Designing a Minibinder Against a GYD Domain Protein

A methionine stands out from a helix of the target, a GYD domain-containing protein from Rhodospirillaceae, offering a long, flexible side chain on a surface rich in alanine and glycine. The binder facing it has 74 residues and two main helices. All structures and outcomes here are computed predictions of the interface, not measurements.

Target sequence: MSKYVFIAKYSIDAIKGMISSPQDRKDAIGKLLSAAGMSMTDCFFSPSSARVVLIAEGPAKARDALVMMIMASGSFDLDSEVIDIVDSDEFIDCMKQAGQLVSAYKAAGQ

Starting binder: SLSEDESEAILDDFLEAFAERRADFREEFREHPEEYGGFSDDPEDQEAAFRRAFFVMMDRFVDEFLEERARKNQ

Co-folded model of the target and the binder:
């Protein structure tokens, strides 16, 4: 199961919508993720920058579809990021694989 | 946790329902713009009003979608 950090800036229209009908945004986002086959690990908000920081898990297809859907709906500005993350043990495995590729490249390119 | 096939099936159902609801809401907004703050003749203002209203409607749609799925699982 892949993990992500999503950092997104709410559009002015989304902010106006939130003000007109205040709801628990963490609960609402958690339900949206669940409806699309994903799960929320945690969710934080920055009122000063109009941003949400979301940590979530799920298939990359679901992540990409939700991001595209939300962007097309006008809820977030294009100034949004999705950052794939791994835990420390997975990162160690990545380093070992990178080392193997580096060694193979050097041997072929000498 | 869900298998990749199970997650894909849920996503497909959700996206189909979402597309349908958005289309229905777009028509509802077009017919009754005053109910959703769509008073301006300026197309840009009307689109902004639609986006604000749709943001609010989206929470209700997600609740309804999840409730229907829960009923099917009982």
């Amino acid at each position: 199961m892949s993990k992500y950090v999503f950092i997104a800036k709410y559009s002015i229209d989304a902010i106006k919508g939130m003000i007109s009908s205040p709801q628990d945004r963490k609960d609402a986002i958690g339900k949206l993720l669940s409806a699309a086959g994903m799960s929320m690990t945690d969710c934080f908000f920055s009122p000063s920058s109009a941003r949400v920081v979301l940590i979530a898990e799920g298939p990359a297809k679901a992540r990409d579809a939700l991001v595209m859907m939300i962007m097309a709906s006008g809820s977030f500005d294009l100034d949004s990021e999705v950052i794939d993350i791994v835990d420390s043990d997975e990162f160690i495995d990545c380093m070992k694989q990178a080392g193997q590729l580096v060694s193979a490249y050097k041997a072929a390119g000498q | 946790s869900l298998s990749e096939d199970e997650s894909e099936a849920i996503l497909d159902d959700f996206l189909e329902a979402f597309a349908e609801r958005r289309a229905d809401f777009r028509e509802e907004f077009r017919e009754h713009p005053e109910e959703y703050g769509g008073f301006s003749d300026d197309p840009e203002d009307q689109e902004a009003a639609f986006r604000r209203a749709f943001f609010v409607m989206m929470d209700r749609f997600v609740d309804e979608f999840l409730e229907e799925r829960a009923r099917k699982n009982q």

Every substitution is in the binder, and each variant is built on and compared with the running best, initially this starting design.

Q: Binder L2 grazes target M1 and G37, E8 forms a salt bridge with target K61, and L66 rests on target K31 and A35. How do L2->K, E8->D and L66->G look for binding?

A: Poor; predicted binding deteriorates sharply. No reliable pose emerges. Glycine removes a packing side chain and may weaken the helix, while the shorter aspartate may miss K61.

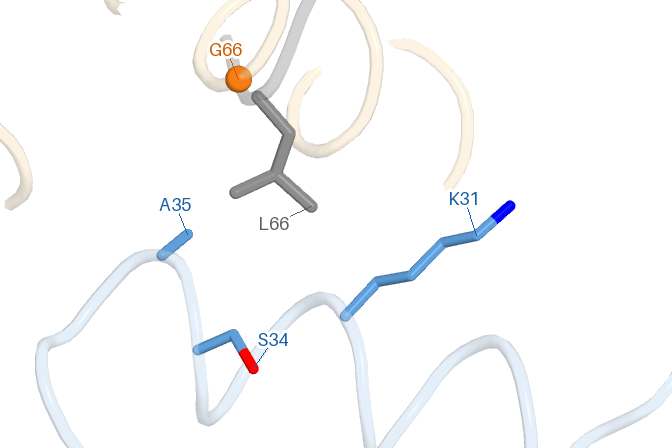
L66->G beside target K31, S34 and A35, with the old side chain gray, the new one orange and target residues blue. Dashes in these pictures mark polar contacts in a single prediction; the text goes by what most predictions agree on, which may be fewer bonds.

Q: Binder V56 lies against target G17 and S21, and D63 pairs with target K31. Do V56->S and D63->W compromise binding?

A: Yes, severely, in the prediction. The binder cannot be placed with confidence, perhaps because it gives up a nonpolar contact and a charge pair together.

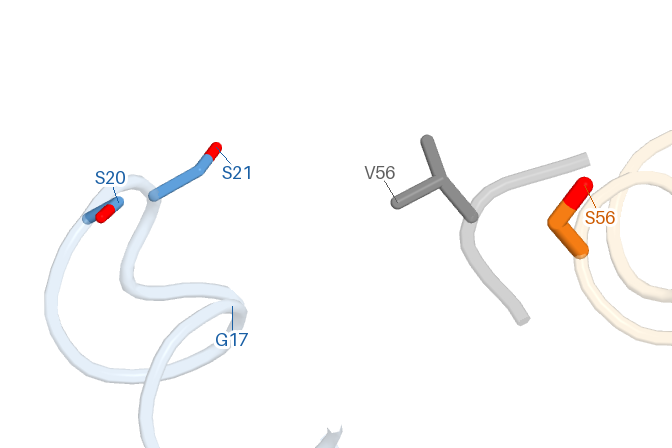
V56->S near target G17, S20 and S21.

Q: Consider E8->D, A17->F and V56->Q. Binder E8 pairs with target K61, A17 has no lasting contact, and V56 covers target G17 and S21. Worth it?

A: Probably not; binding is predicted to fall. The pose is uncertain, though polar glutamine may suit the shallow surface at G17 less than compact valine does.

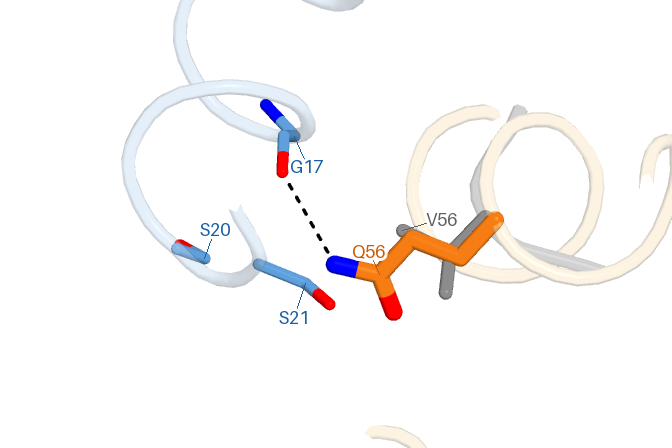
V56->Q near target G17, S20 and S21.

Q: Binder R22 brushes target A72 and S73, A48 just reaches target D13, and D63 pairs with target K31. Is binding increased, decreased or unchanged by R22->M, A48->S and D63->E?

A: Increased, as modelled, and all three carry forward. S48 hydrogen-bonds to D13, E63 keeps the K31 bridge despite nearing target D27, and M22 has no stable contact. Binder R69 gains hydrogen bonds to the target backbone at S34 and A35. The added polar bonds may outweigh some packing lost elsewhere.

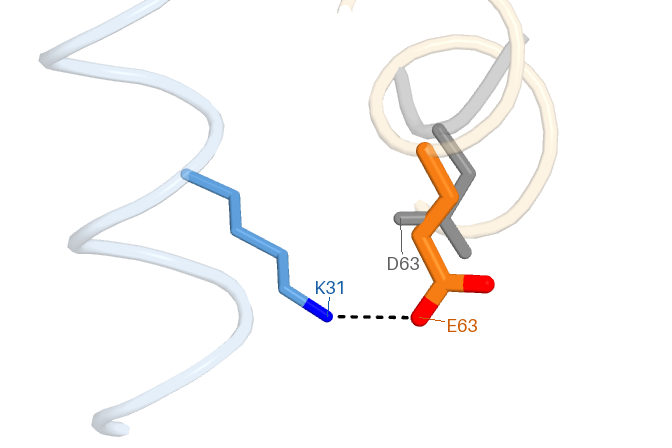
D63->E beside target K31.

Q: Binder I10 touches target G37, F14 covers target L32, A35 and A36, and R51 pairs with target D13. What are I10->L, F14->M and R51->M likely to do to binding?

A: Diminish it greatly, the prediction says. No dependable pose remains. Losing the broad aromatic ring, the charge pair or both could be responsible.

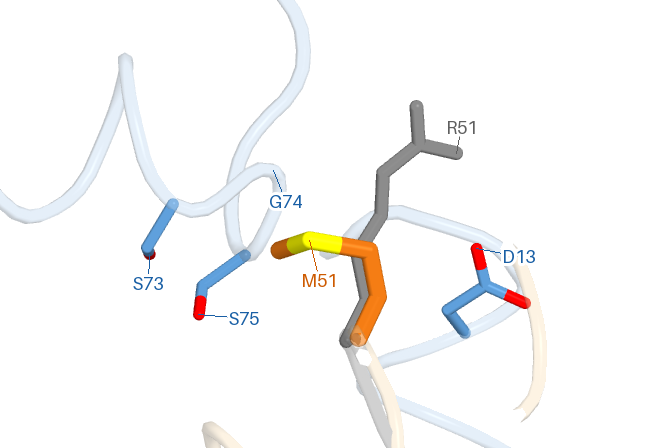
R51->M near target D13, S73, G74 and S75, with the variant laid onto the earlier pose.

Q: Binder L11 meets target A62, F54 meets target M69 and S73, and F55 nestles among target A14, G17, M18 and R25. Would L11->R, F54->L and F55->Q tighten or loosen the grip?

A: Loosen the predicted grip considerably. The placement is unresolved, plausibly because charged and polar groups now face surfaces that nonpolar side chains covered.

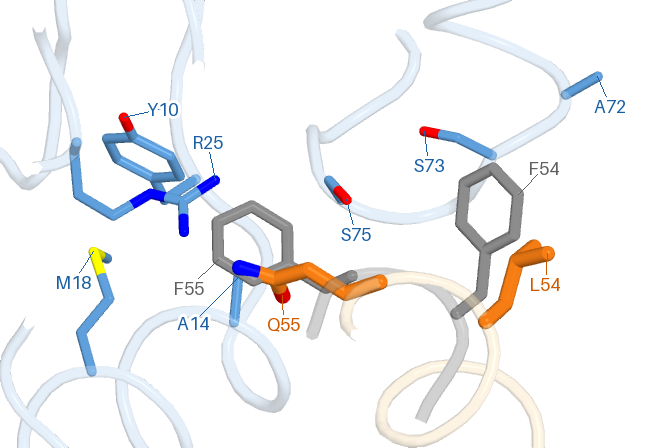
F55->Q and F54->L among target A14, M18, R25 and S73.

Q: Binder L11 touches target A62, F18 leans on target M69, and F55 sits by target A14, G17, M18 and R25. How do L11->V, F18->E and F55->M look?

A: Poor; modelled binding drops steeply. There is no trustworthy pose. Removing both rings and putting a carboxylate beside M69 probably undermines the hydrophobic interface.

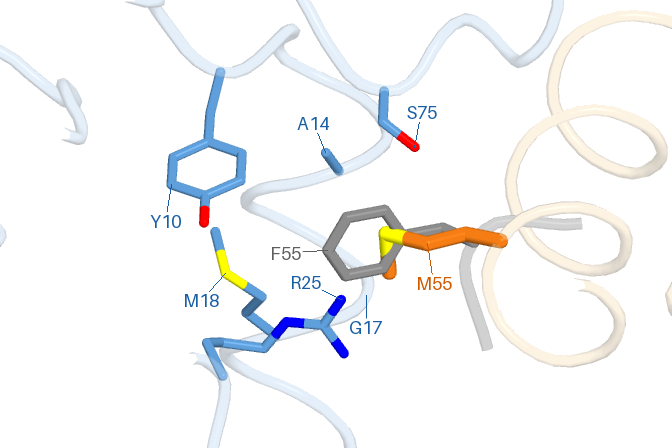
F55->M among target Y10, A14, G17, M18 and R25.

Q: Binder L11 contacts target A62, and binder L66 contacts target K31 and A35. Do L11->K and L66->R compromise binding?

A: Yes, a large loss is predicted. The complex has no clear arrangement. Lysine may be costly to bury, and arginine may repel K31.

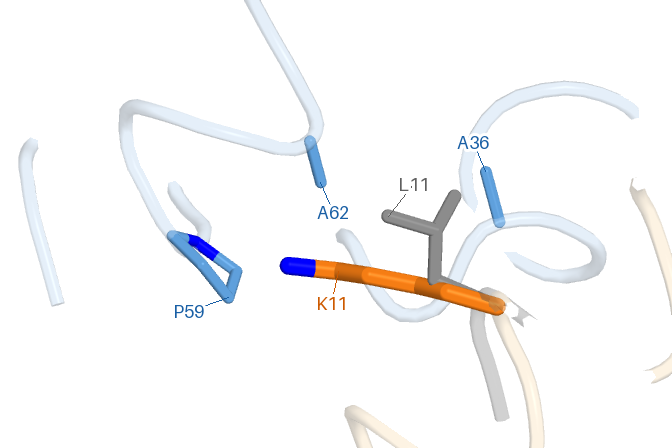
L11->K near target A36, P59 and A62, with the variant laid onto the earlier pose.

Q: Binder F18 touches target M69, R52 lies along target D13 and K16, and V62 meets target K31 and L32. Are F18->W, R52->S and V62->I worth making?

A: Probably not; weaker binding is expected. W18 and I62 keep the same partners, and S52 hydrogen-bonds to the target backbone at D13 and G17. However, binder R51 loses its D13 bridge and R69 its bond to target S34, so the extra bulk may shift the fit without adding useful packing.

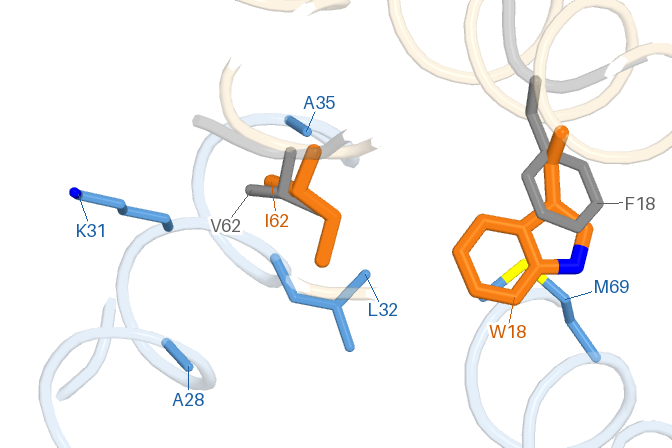
V62->I and F18->W with target K31, L32 and M69.

Q: Binder L11 rests on target A62, while E16 has no regular partner. Do L11->A and E16->A leave binding increased, decreased or unchanged?

A: Increased, by prediction, and both join the running best. A11 now touches target A36, and binder L15 settles onto target A65, L66 and M69, although R51 loses its salt bridge. A smaller residue at 11 may let the helix seat more closely, though its effect cannot be separated from that of E16->A.

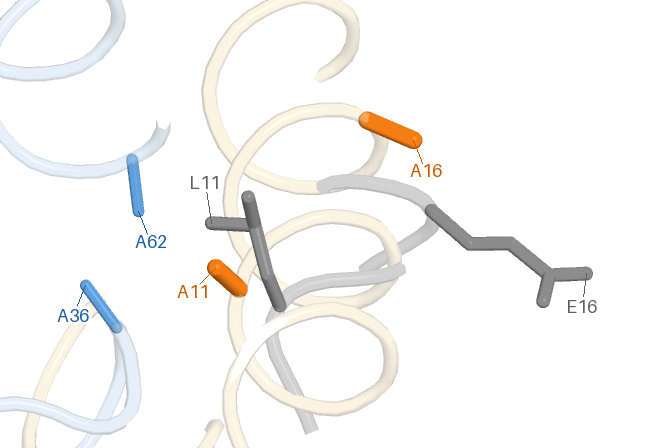
L11->A and E16->A with target A36 and A62.

Q: Binder I10 meets target G37, A19 skims target M69, and V56 covers target G17 and S21. What are I10->L, A19->K and V56->L likely to do?

A: Diminish predicted binding substantially. L10 adds target A35, but K19 finds no steady partner and L56 gives up S21. Binder A11 leaves target A36, and L15 leaves target L66 and M69, suggesting that the first helix is unseated.

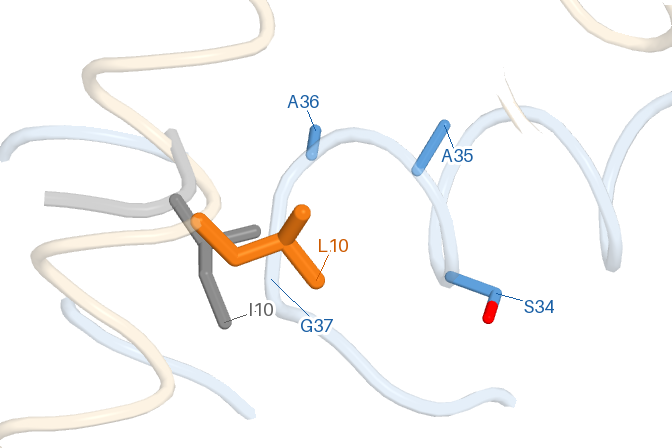
I10->L beside target S34, A35, A36 and G37.

Q: Binder A11 touches target A36, F18 touches target M69, and R52 flanks target D13 and K16. Would A11->M, F18->S and R52->N tighten or loosen the grip?

A: Loosen it markedly, as computed. M11 reaches target A62 instead, S18 loses M69, and N52 makes only glancing contact. Binder L15 also loses target L66. Renewed bulk at 11 and the missing ring at 18 probably spoil the packing.

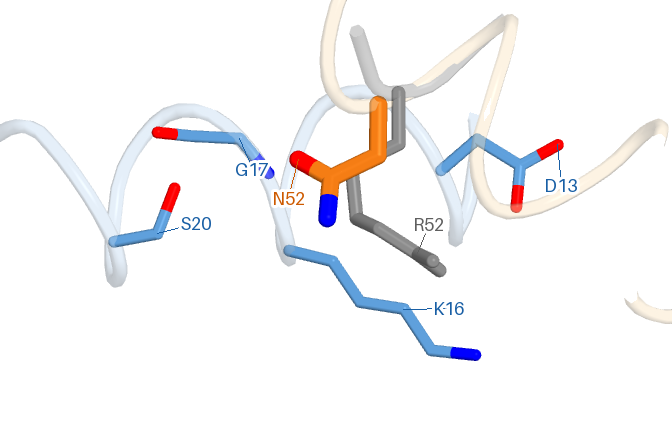
R52->N near target D13, K16, G17 and S20.

Q: Binder A11 sits against target A36, F14 spans target L32, A35 and A36, and D59 pairs with target R25. How do A11->Y, F14->M and D59->W look?

A: Poor; expected binding is far weaker. No convincing pose forms. Tyrosine may crowd the interface, methionine lacks the flat ring, and tryptophan cannot replace a salt bridge.

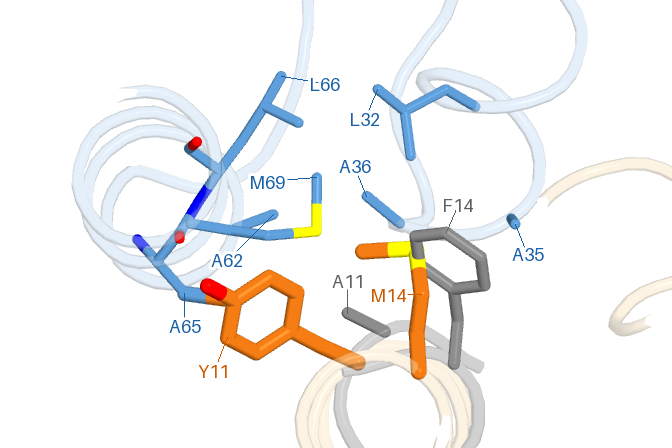
A11->Y and F14->M among target L32, A36, A62 and M69.

Q: Binder R51 lies against target D13 and G74, and V56 against target G17 and S21. Do R51->S and V56->F compromise binding?

A: Yes, heavily, in the model. S51 hardly reaches the target, and F56 keeps only S21. Despite new contacts, including a bridge from binder D12 to target K61, binder A11 and L15 lose packing. The large ring may tilt the binder away.

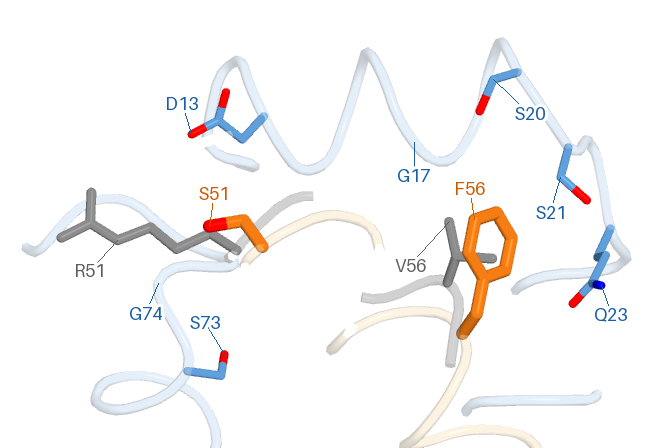
V56->F and R51->S near target D13, G17, S21 and G74.

Q: Binder I10 touches target G37, L15 covers target A65, L66 and M69, and loop residue E35 has no lasting contact. Are I10->Q, L15->A and E35->A worthwhile?

A: Probably not; a decline is predicted. Q10 hydrogen-bonds to the target backbone at S34 and A35, but neither new alanine holds a contact. The added bonds apparently cannot repay uncovering the hydrophobic patch.

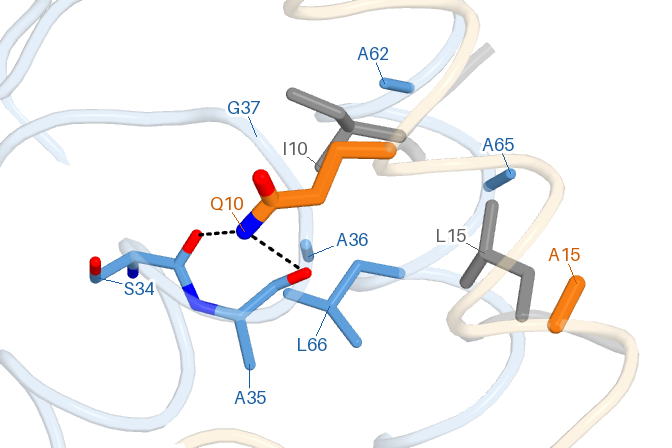
I10->Q and L15->A with target S34, A35, G37, A65 and L66.

Q: Binder F18 rests on target M69, and R69 hydrogen-bonds to the backbone of target A35. With F18->M and R69->L, is binding increased, decreased or unchanged?

A: Decreased, according to the prediction. The new methionine still touches target M69, while L69 disengages. The lost hydrogen bond or the lost ring could account for it.

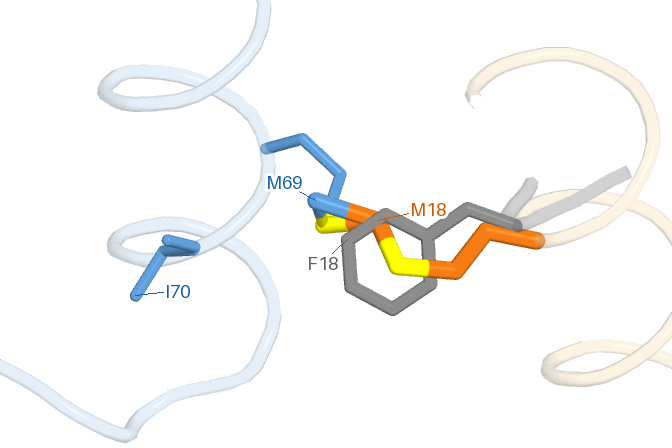
F18->M beside target M69 and I70.

Q: Binder I10 contacts target G37, E31 has no steady partner, and R52 lies against target D13 and the like-charged K16. What are I10->R, E31->A and R52->A likely to do?

A: Enhance predicted binding, so all three are kept. R10 stretches along target A35, A36 and G37, A31 stays unengaged, and A52 only skims the surface. Binder F14 gains target L66, and R51 regains its D13 bridge. Wider packing and relief of repulsion from K16 may both contribute.

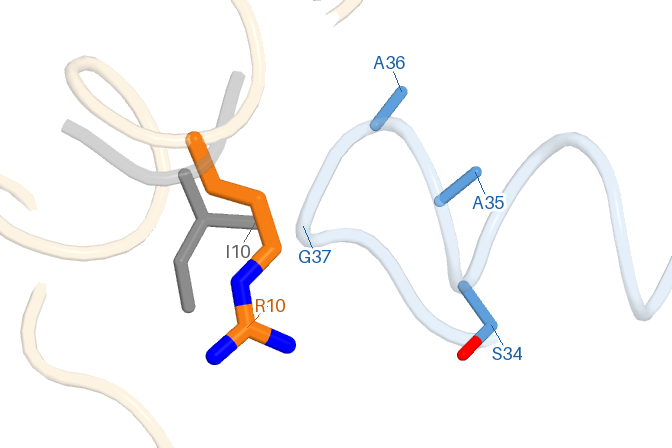
I10->R beside target S34, A35, A36 and G37.

Q: Binder S3 grazes target M1, and R69 now has no stable contact. Would S3->W and R69->W tighten or loosen the grip?

A: Loosen it, as modelled. Neither tryptophan finds a lasting partner. Some contacts appear elsewhere, but binder L2, E4 and S7 lose packing against target G37, P59 and M1, respectively. The bulk may disturb the binder's amino-terminal end.

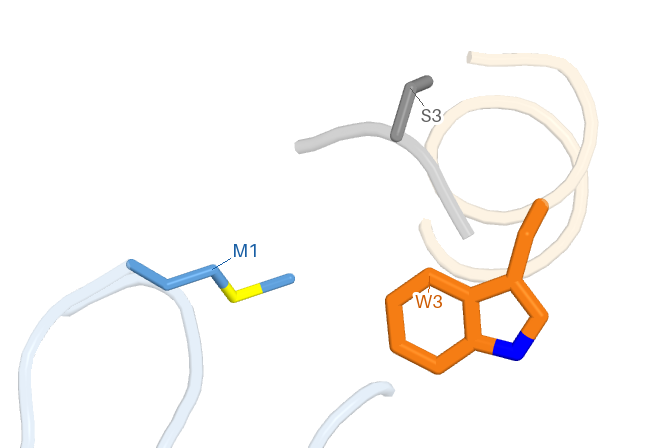
S3->W near target M1, with the old binder laid onto the new pose.

The best design overall carries I10->R, L11->A, E16->A, R22->M, E31->A, A48->S, R52->A and D63->E, and is predicted to bind far better than the start.

Final binder: SLSEDESEARADDFLAAFAERMADFREEFRAHPEEYGGFSDDPEDQESAFRAAFFVMMDRFVEEFLEERARKNQ

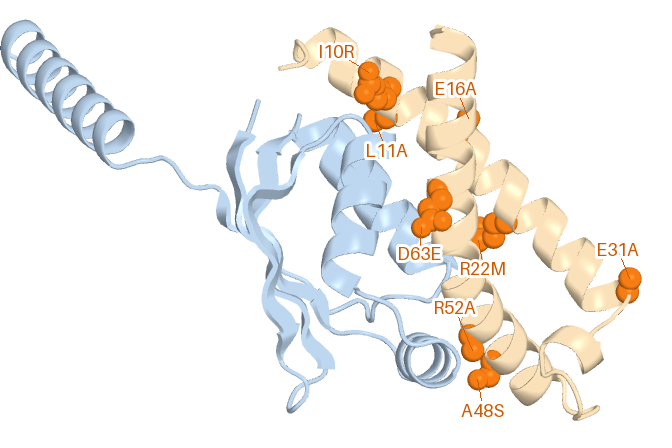
The whole final complex, with the target pale blue, the binder pale orange and side chains that differ from the start as orange spheres.

What does this target want? The predictions favor a closely fitted hydrophobic center. On the binder's first helix, F14 covers target L32, A35, A36 and L66, while L15 and F18 meet target M69. A small alanine at 11 seems to allow that fit, with a long arginine at 10 lying alongside. On the second helix, F55 sits among target A14, G17, M18 and R25, compact V56 covers target G17 and S21, and aliphatic V62 and L66 lie against target K31.

Around that center, the predictions favor complementary polar groups: binder S48 and R51 facing target D13, D59 facing target R25, E63 facing target K31, and alanine at 52 near target K16. Because the substitutions come in groups, these individual preferences remain inferences. Taken together, the predictions argue against bulk or charge at 11, stripping the rings from 14, 18 or 55, shrinking L15, replacing V56, and adding large aromatics at the edges where they have nothing to rest on.